# Fitting a nanobody to an Xcc1710-like domain

How can a binder cover hydrophobic side chains that lie among charged ones? Burying a nonpolar surface is generally favorable, but taking water away from a charge is costly unless a polar partner replaces it. The target here, an Xcc1710-like domain-containing protein from Gammaproteobacteria bacterium SG8_31, poses this problem across a surface of helices, strands and loops.

Target sequence: MTLDQPSNVNLITAVSPGEIRVGERVIRTSVIIGTRDIIPDWPVASMQRIDETDIAPVLELEPEILLLGSGRQLVFPRQEIYGQVLGRNVGLEVMDTAAACRTFNILAAEGRRVAAALILD

Starting nanobody (VHH): QVQLQESGGGLVQAGGSLRLSCAASGNISIILFSGWYRQAPGKEREFVASILIFGSTNYADSVKGRFTISRDNAKNTVYLQMNSLKPEDTAVYYCAVIDADGLGFGGEPDYWGQGTQVTVSS

Predicted structure:
Amino acid sequence: MTLDQPSNVNLITAVSPGEIRVGERVIRTSVIIGTRDIIPDWPVASMQRIDETDIAPVLELEPEILLLGSGRQLVFPRQEIYGQVLGRNVGLEVMDTAAACRTFNILAAEGRRVAAALILD
Amino acid sequence: QVQLQESGGGLVQAGGSLRLSCAASGNISIILFSGWYRQAPGKEREFVASILIFGSTNYADSVKGRFTISRDNAKNTVYLQMNSLKPEDTAVYYCAVIDADGLGFGGEPDYWGQGTQVTVSS
């Protein structure tokens, strides 16, 4: 059996202060990245101010797992965010943004429906 | 540095079970991802199962329903329960992790164990 390995699966190639690179694309805002989607200009600058309306567009990608990148430091979201995501039968993993990017790459290479919602602070 | 030590491999008859363990030691930060991979002779290493820090799991299609990954955070140990083993499961099994302080972006884990042999006889 040949595994279908899509060459169009997003690969996050670098993370630095103020910048995320996906393939050759440079992103300078908070961003939602699915396996084949990039939704730039995610209007979230910090985990402390995230709310349910910010998460809704991530859940519209219908991921199996949501990686929530909290920026340069690990910060956990309010309990309501956990309820929203888990209530949709979506796994929720919270990490700093660099860790979320590295984990995204591994999970995306599996062909799983993963989404990374990444705060760039 | 993080060191990973696999154990629990061995010889088992088809239909049998084994439980692999992977203990992490050394300068451990926070383990974000723990995975099991395997490599049969003459084949490329392949993904088997993974577990993320908050419990999300993923399995290769070839092992779904037969293998279960779990973790004991107090012991920094990840387990692979392998049931209904088949000769096709014969391989060296490796554990691997992503550590919170890691720097790689190539889609590969930061640290790997040395591997444990699993042999399933017919």

Residues are numbered sequentially along each chain, not by an antibody scheme. The target's helical surface carries nonpolar Ile106 and Leu107 alongside Arg102 and Glu110, while a strand contributes Glu93 and a loop Arg112. The nanobody meets this site with its three binding loops, CDR1 to CDR3, and part of its framework.

All structures and outcomes here are computed predictions, with no binding measurements behind them. Each step mutates the nanobody and compares it with the baseline, the best design so far.

## Step 1: Ile98Pro

Ile98, in CDR3, rests against target Arg102 and Ile106. Proline here is disfavored by the calculation, and the baseline stands. The variant has no reliable placement on the target. Proline may both remove useful nonpolar contact and distort the loop's backbone.

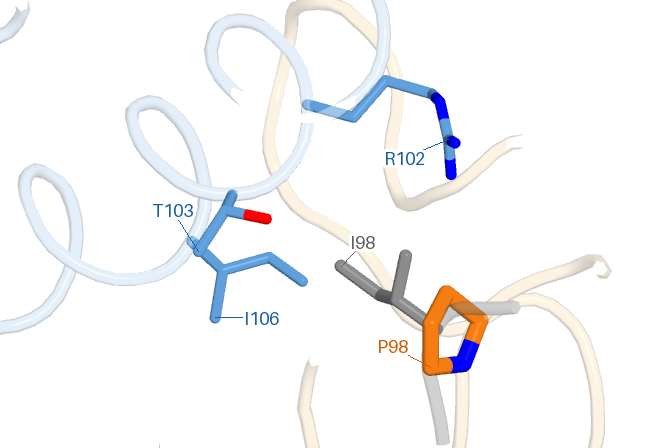
Ile98Pro laid onto the earlier design's pose, with the old side chain gray, the new one orange, and target Arg102, Thr103 and Ile106 blue. In every panel, a dashed line is a polar contact in that particular model; only those that persist from model to model count as bonds in the text.

## Step 2: Tyr59Glu

In CDR2, Tyr59 hydrogen-bonds through its backbone to target Arg112. Predicted binding is about the same with glutamate, so tyrosine stays. Glu59 makes no consistent target contact, which suggests that the backbone bond is dispensable and that a nearby opposite charge does not guarantee a salt bridge.

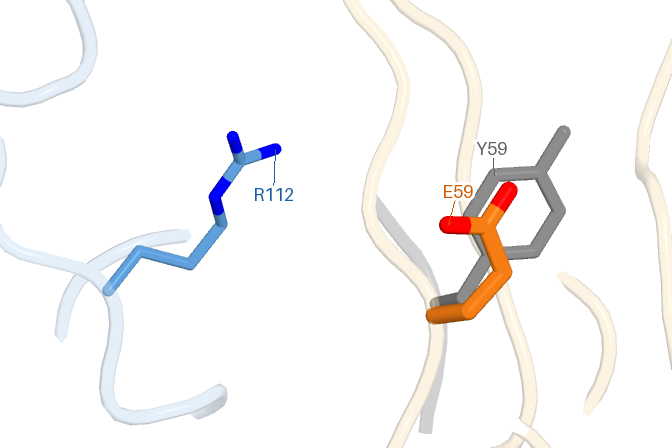
Tyr59Glu, shown with target Arg112.

## Step 3: Ile53Glu and Gly102Glu

Ile53 in CDR2 only grazes target Glu93, while the backbone of Gly102 in CDR3 hydrogen-bonds to target Arg102. The double mutant is a poorer predicted binder and is dropped. Its binding geometry is uncertain. Repulsion between the new Glu53 and target Glu93 is plausible, but the two mutations cannot be judged separately.

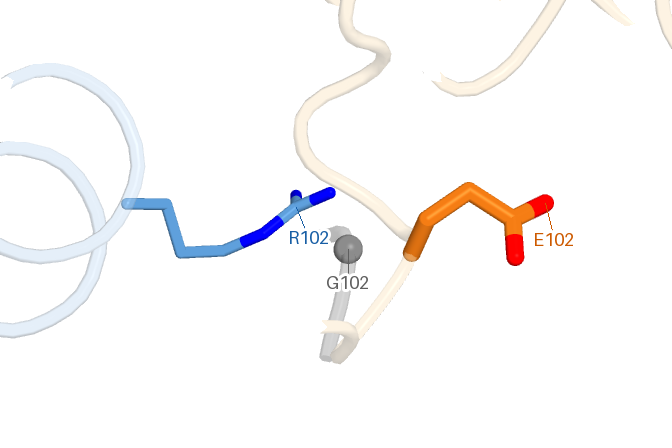
Gly102Glu in the nanobody, shown with target Arg102.

## Step 4: Leu52Tyr

Leu52, in CDR2, lies against target Glu93 and Thr103. Predicted binding is weaker with tyrosine, and leucine remains. No dependable complex emerges, perhaps because a rigid phenol ring needs more room than this position offers.

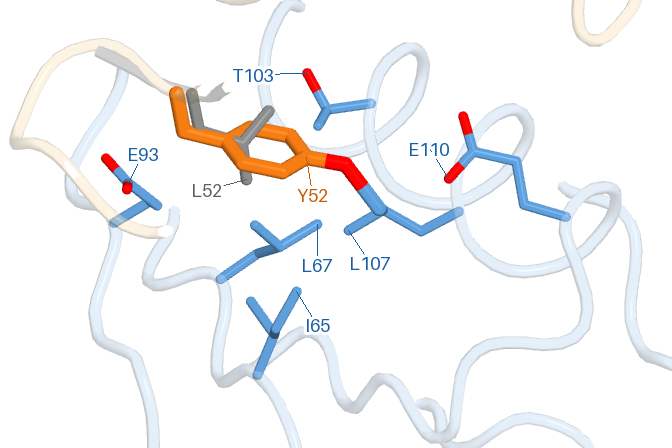
Leu52Tyr among target Ile65, Leu67, Glu93, Thr103, Leu107 and Glu110.

## Step 5: Ser56Thr

Ser56, in CDR2, touches target Ile65 and Glu93 and makes both backbone and side-chain hydrogen bonds to Glu93. The calculation favors threonine, and this variant becomes the baseline. Thr56 keeps the same contacts, so they do not explain the gain. Its added methyl group may improve the fit or steady the hydroxyl.

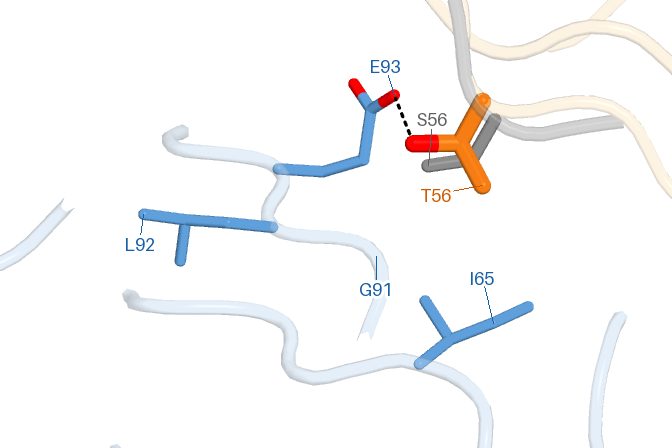
Ser56Thr beside target Ile65, Gly91, Leu92 and Glu93.

## Step 6: Leu52Asn and Thr56Arg

In the new baseline, Leu52 contacts target Glu93 and Leu107, while Thr56 meets target Ile65 and bonds to Glu93. Changing both makes predicted binding much weaker, and neither mutation is kept. The nanobody cannot be placed with confidence. Arginine could in principle pair with glutamate, but its bulk, the lost hydroxyl or the new polarity at position 52 may outweigh that attraction.

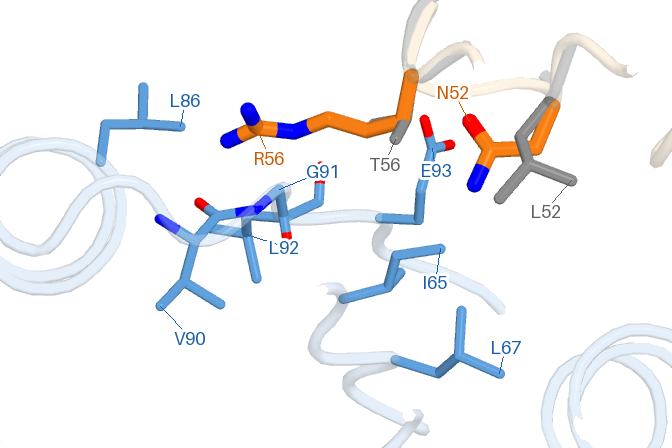
Leu52Asn and Thr56Arg laid onto the earlier design's pose, with target residues including Ile65, Leu67 and Glu93.

## Step 7: Gly102Leu

The nanobody's Gly102 reaches target Arg102 through a backbone hydrogen bond. Leucine leaves predicted binding essentially unchanged and is not adopted. The bond survives, so this contact apparently does not require glycine. Simply gaining a side chain here is therefore unlikely to explain step 3.

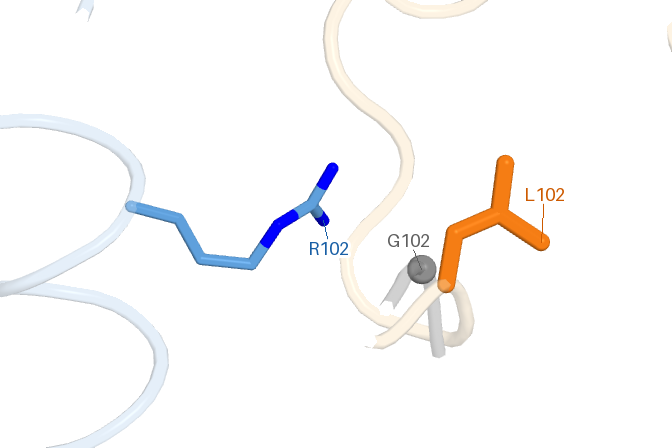
Gly102Leu in the nanobody, beside target Arg102.

## Step 8: Leu103Glu

Leu103, in CDR3, makes only glancing contact with target Arg102. The calculation has no clear preference between leucine and glutamate, and the baseline holds. Glu103 is just as peripheral, forming no salt bridge, which may explain the indifference. Elsewhere, binder Leu52 loses contact with target Leu107.

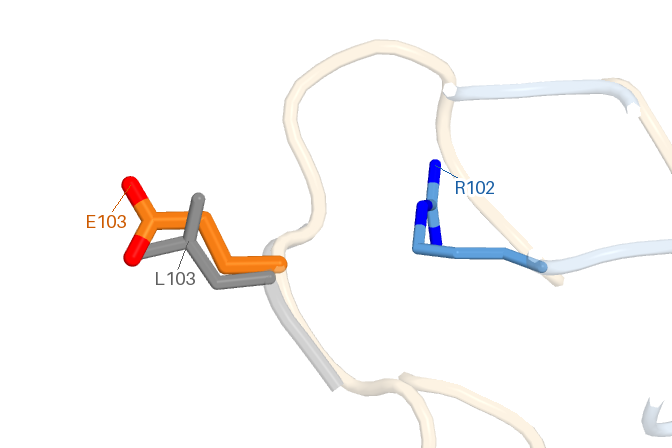
Leu103Glu near target Arg102.

## Step 9: Gly107Val and Glu108His

These CDR3 neighbors skim the target: Gly107 near its Leu3, Leu11, Asn105, Ile106 and Ala109, and Glu108 near its first three residues and Ile106. The variant is about as good a predicted binder as the baseline and is not carried forward. Val107 settles against target Leu11 and Ala109, His108 only brushes target Ile106, and binder Leu52 loses contact with target Leu107. The added packing may be too modest to matter, or offset by the other changes.

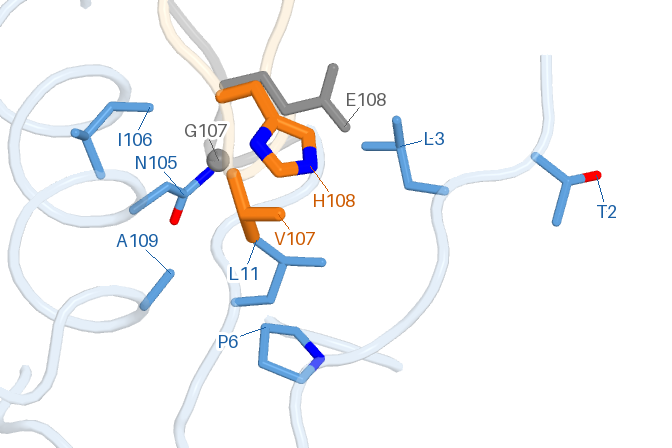
Gly107Val and Glu108His, with target residues including Leu3, Leu11, Ile106 and Ala109.

## Step 10: Leu52Phe

Leu52 sits against target Glu93 and Leu107. With phenylalanine the nanobody is a poorer predicted binder, so leucine stays. The model finds no convincing arrangement. Since phenylalanine lacks tyrosine's hydroxyl, the ring's size or shape is the likelier problem in both cases.

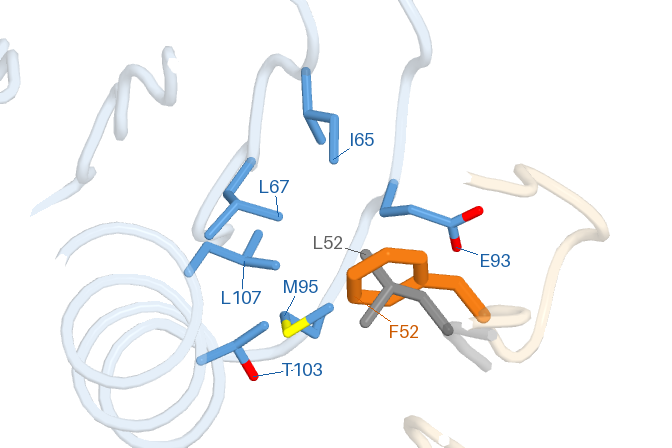
Leu52Phe among target Ile65, Leu67, Glu93, Met95, Thr103 and Leu107.

## Step 11: Leu32Ala

Leu32, in CDR1, covers Ala99 on the target's helical surface. Shortening it to alanine weakens predicted binding, and the mutation is discarded. The resulting complex is too uncertain to interpret, but a methyl group probably cannot reach the surface that leucine covers.

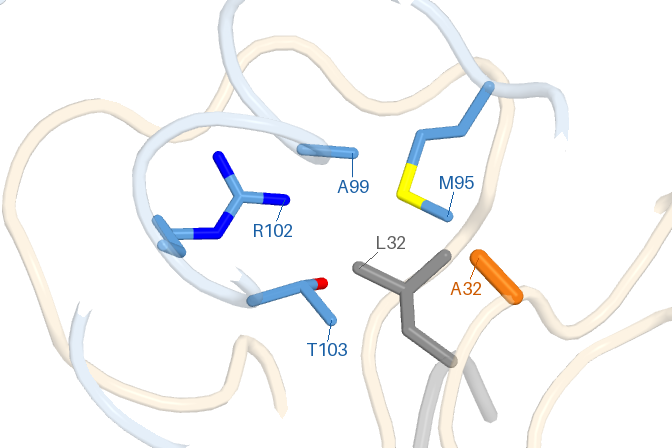
Leu32Ala near target Met95, Ala99, Arg102 and Thr103.

## Step 12: Thr56Ile

Thr56 combines contact with target Ile65 and hydrogen bonding to target Glu93. Isoleucine is disfavored by the calculation, leaving the baseline intact. No trustworthy pose results. Both side chains branch at the beta carbon, but isoleucine is larger and lacks the hydroxyl shared by serine and threonine, which suggests that the bond to Glu93 matters.

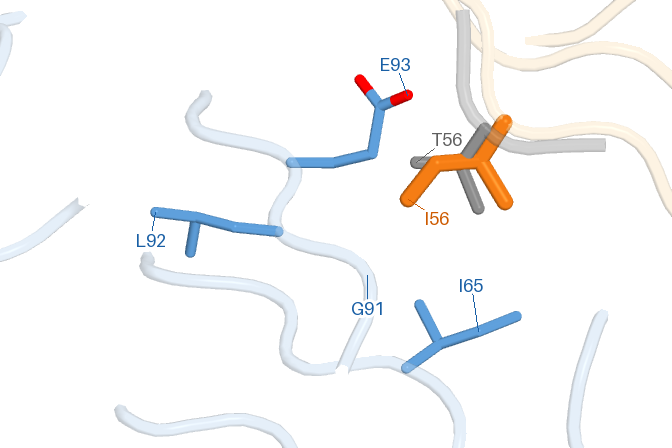
Thr56Ile beside target Ile65, Gly91, Leu92 and Glu93.

## Step 13: Leu52Tyr and Gly104Ala

Leu52 touches target Glu93 and Leu107, and Gly104 in CDR3 makes a backbone hydrogen bond to target Arg102. This pair gives a far poorer predicted binder and is rejected. Its position on the target is unresolved. Tyrosine alone is disfavored in step 4; alanine may add a penalty by restricting the loop, though its effect is not isolated.

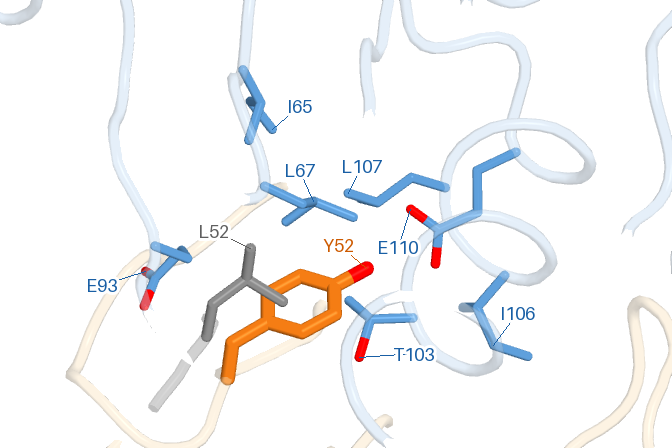
Leu52Tyr, with target residues including Ile65, Glu93, Thr103 and Leu107.

## Step 14: Phe33Tyr and Leu52Val

Phe33, in CDR1, lies against target Ile106 and Glu110, while Leu52 meets target Glu93 and Leu107. Predicted binding is much stronger, and both mutations enter the baseline.

Tyr33 keeps the ring's contacts, adds target Leu107 and hydrogen-bonds to target Glu110. Val52 retains leucine's partners. Binder Ser50 and Asn58 also gain hydrogen bonds to Glu110, surrounding that carboxylate with polar groups that probably compensate for displaced water. The smaller valine may make room for this arrangement, but neither mutation can be credited alone.

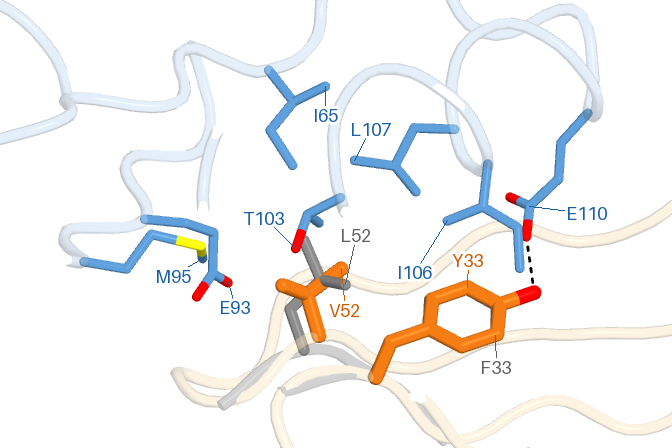
Phe33Tyr and Leu52Val, with target residues including Glu93, Ile106, Leu107 and Glu110.

## Step 15: Val52Asn

Val52 nestles against target Glu93 and Leu107. The calculation strongly disfavors asparagine, so valine is retained. No well-defined complex is predicted. The two residues are similar in size, pointing to the cost of burying an amide beside a leucine, which may also contribute in step 6.

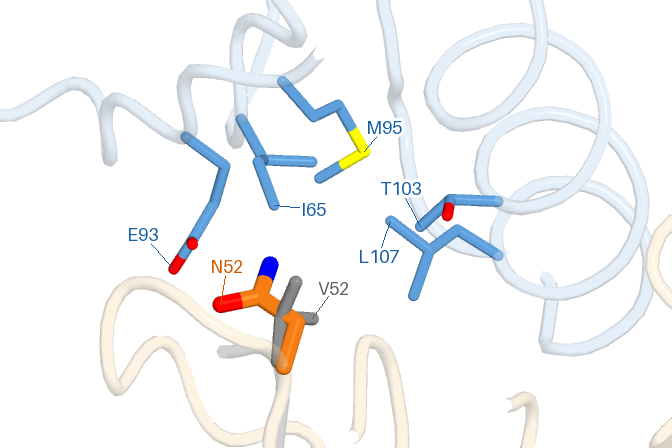
Val52Asn laid onto the earlier design's pose, among target Ile65, Glu93, Met95, Thr103 and Leu107.

## Step 16: Gly107Phe

Gly107, in CDR3, lightly touches target Leu11, Asn105, Ile106 and Ala109. Phenylalanine yields a better predicted binder, which becomes the baseline. The ring lies against target Gln5, Pro6, Leu11, Asn105 and Ala109. It probably helps by covering a broad patch that valine, in step 9, only partly reaches.

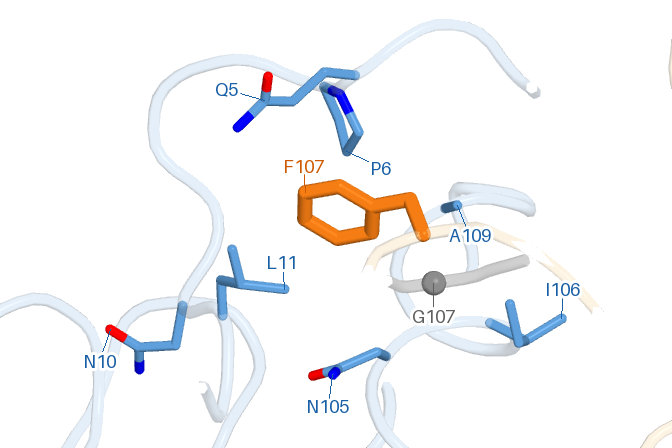
Gly107Phe, with target residues including Gln5, Pro6, Leu11, Asn105 and Ala109.

## Step 17: Ser50Arg

Ser50, in CDR2, hydrogen-bonds to target Glu110 and Arg112. With arginine, predicted binding is far weaker, and serine stays.

Arg50 forms a salt bridge with target Glu110 and touches target Leu3, but the whole nanobody shifts. Binder Leu32 moves from target Ala99 to Arg102, Thr103 and Ile106, while binder Tyr33 loses target Ile106 and Leu107. The long side chain apparently cannot fit the existing interface, and its salt bridge does not seem to repay the disruption.

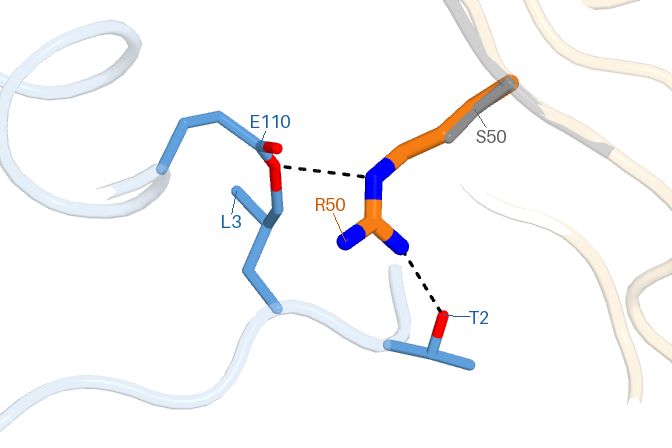
Ser50Arg, with the old binder laid onto the new pose, beside target Thr2, Leu3 and Glu110.

## The resulting design

The best design overall is the baseline from step 16. It carries Phe33Tyr, Leu52Val, Ser56Thr and Gly107Phe, has a confidently modelled interface, and is a far better predicted binder than the start.

Final sequence: QVQLQESGGGLVQAGGSLRLSCAASGNISIILYSGWYRQAPGKEREFVASIVIFGTTNYADSVKGRFTISRDNAKNTVYLQMNSLKPEDTAVYYCAVIDADGLGFGFEPDYWGQGTQVTVSS

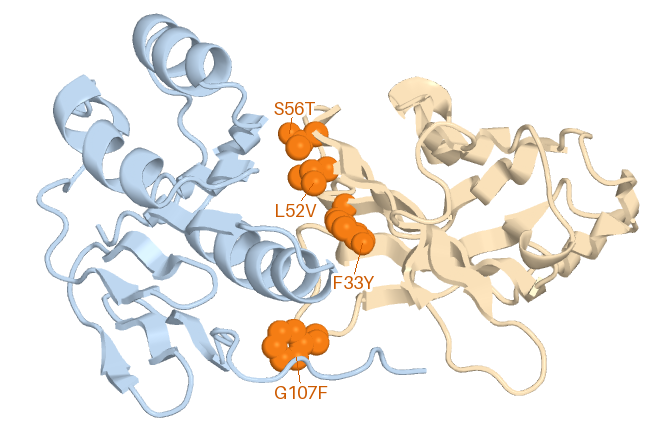
The whole final complex, with the target pale blue, the binder pale orange and side chains that differ from the start as orange spheres.

## What this target wants from a binder

The predictions favor compact residues where CDR2 meets the target's Glu93 strand. Binder residues 54 to 56 make backbone hydrogen bonds there, and position 56 does best with a small hydroxyl-bearing side chain, threonine ahead of serine. Position 52 suits an aliphatic residue such as valine or leucine.

On the target's helical surface, the favored design combines packing with polar partners for the charges. Binder Leu32 and Ile98 cover target Ala99 and Ile106, respectively. Binder Tyr33, introduced together with Val52, covers target Ile106 and Leu107 and joins binder Ser50 and Asn58 around target Glu110. CDR3 holds target Arg102 through backbone hydrogen bonds and a salt bridge from Asp110. Its Phe105 and Phe107 spread over the target's N-terminal region, where position 107 rewards a large ring.

The predictions argue against aromatic rings or asparagine at binder position 52, isoleucine at 56, alanine at 32, proline at 98 and arginine at 50. Glutamate at peripheral positions 59 or 103 brings no predicted gain. Overall, they favor a close fit and well-placed hydrogen bonds over simply adding opposite charges.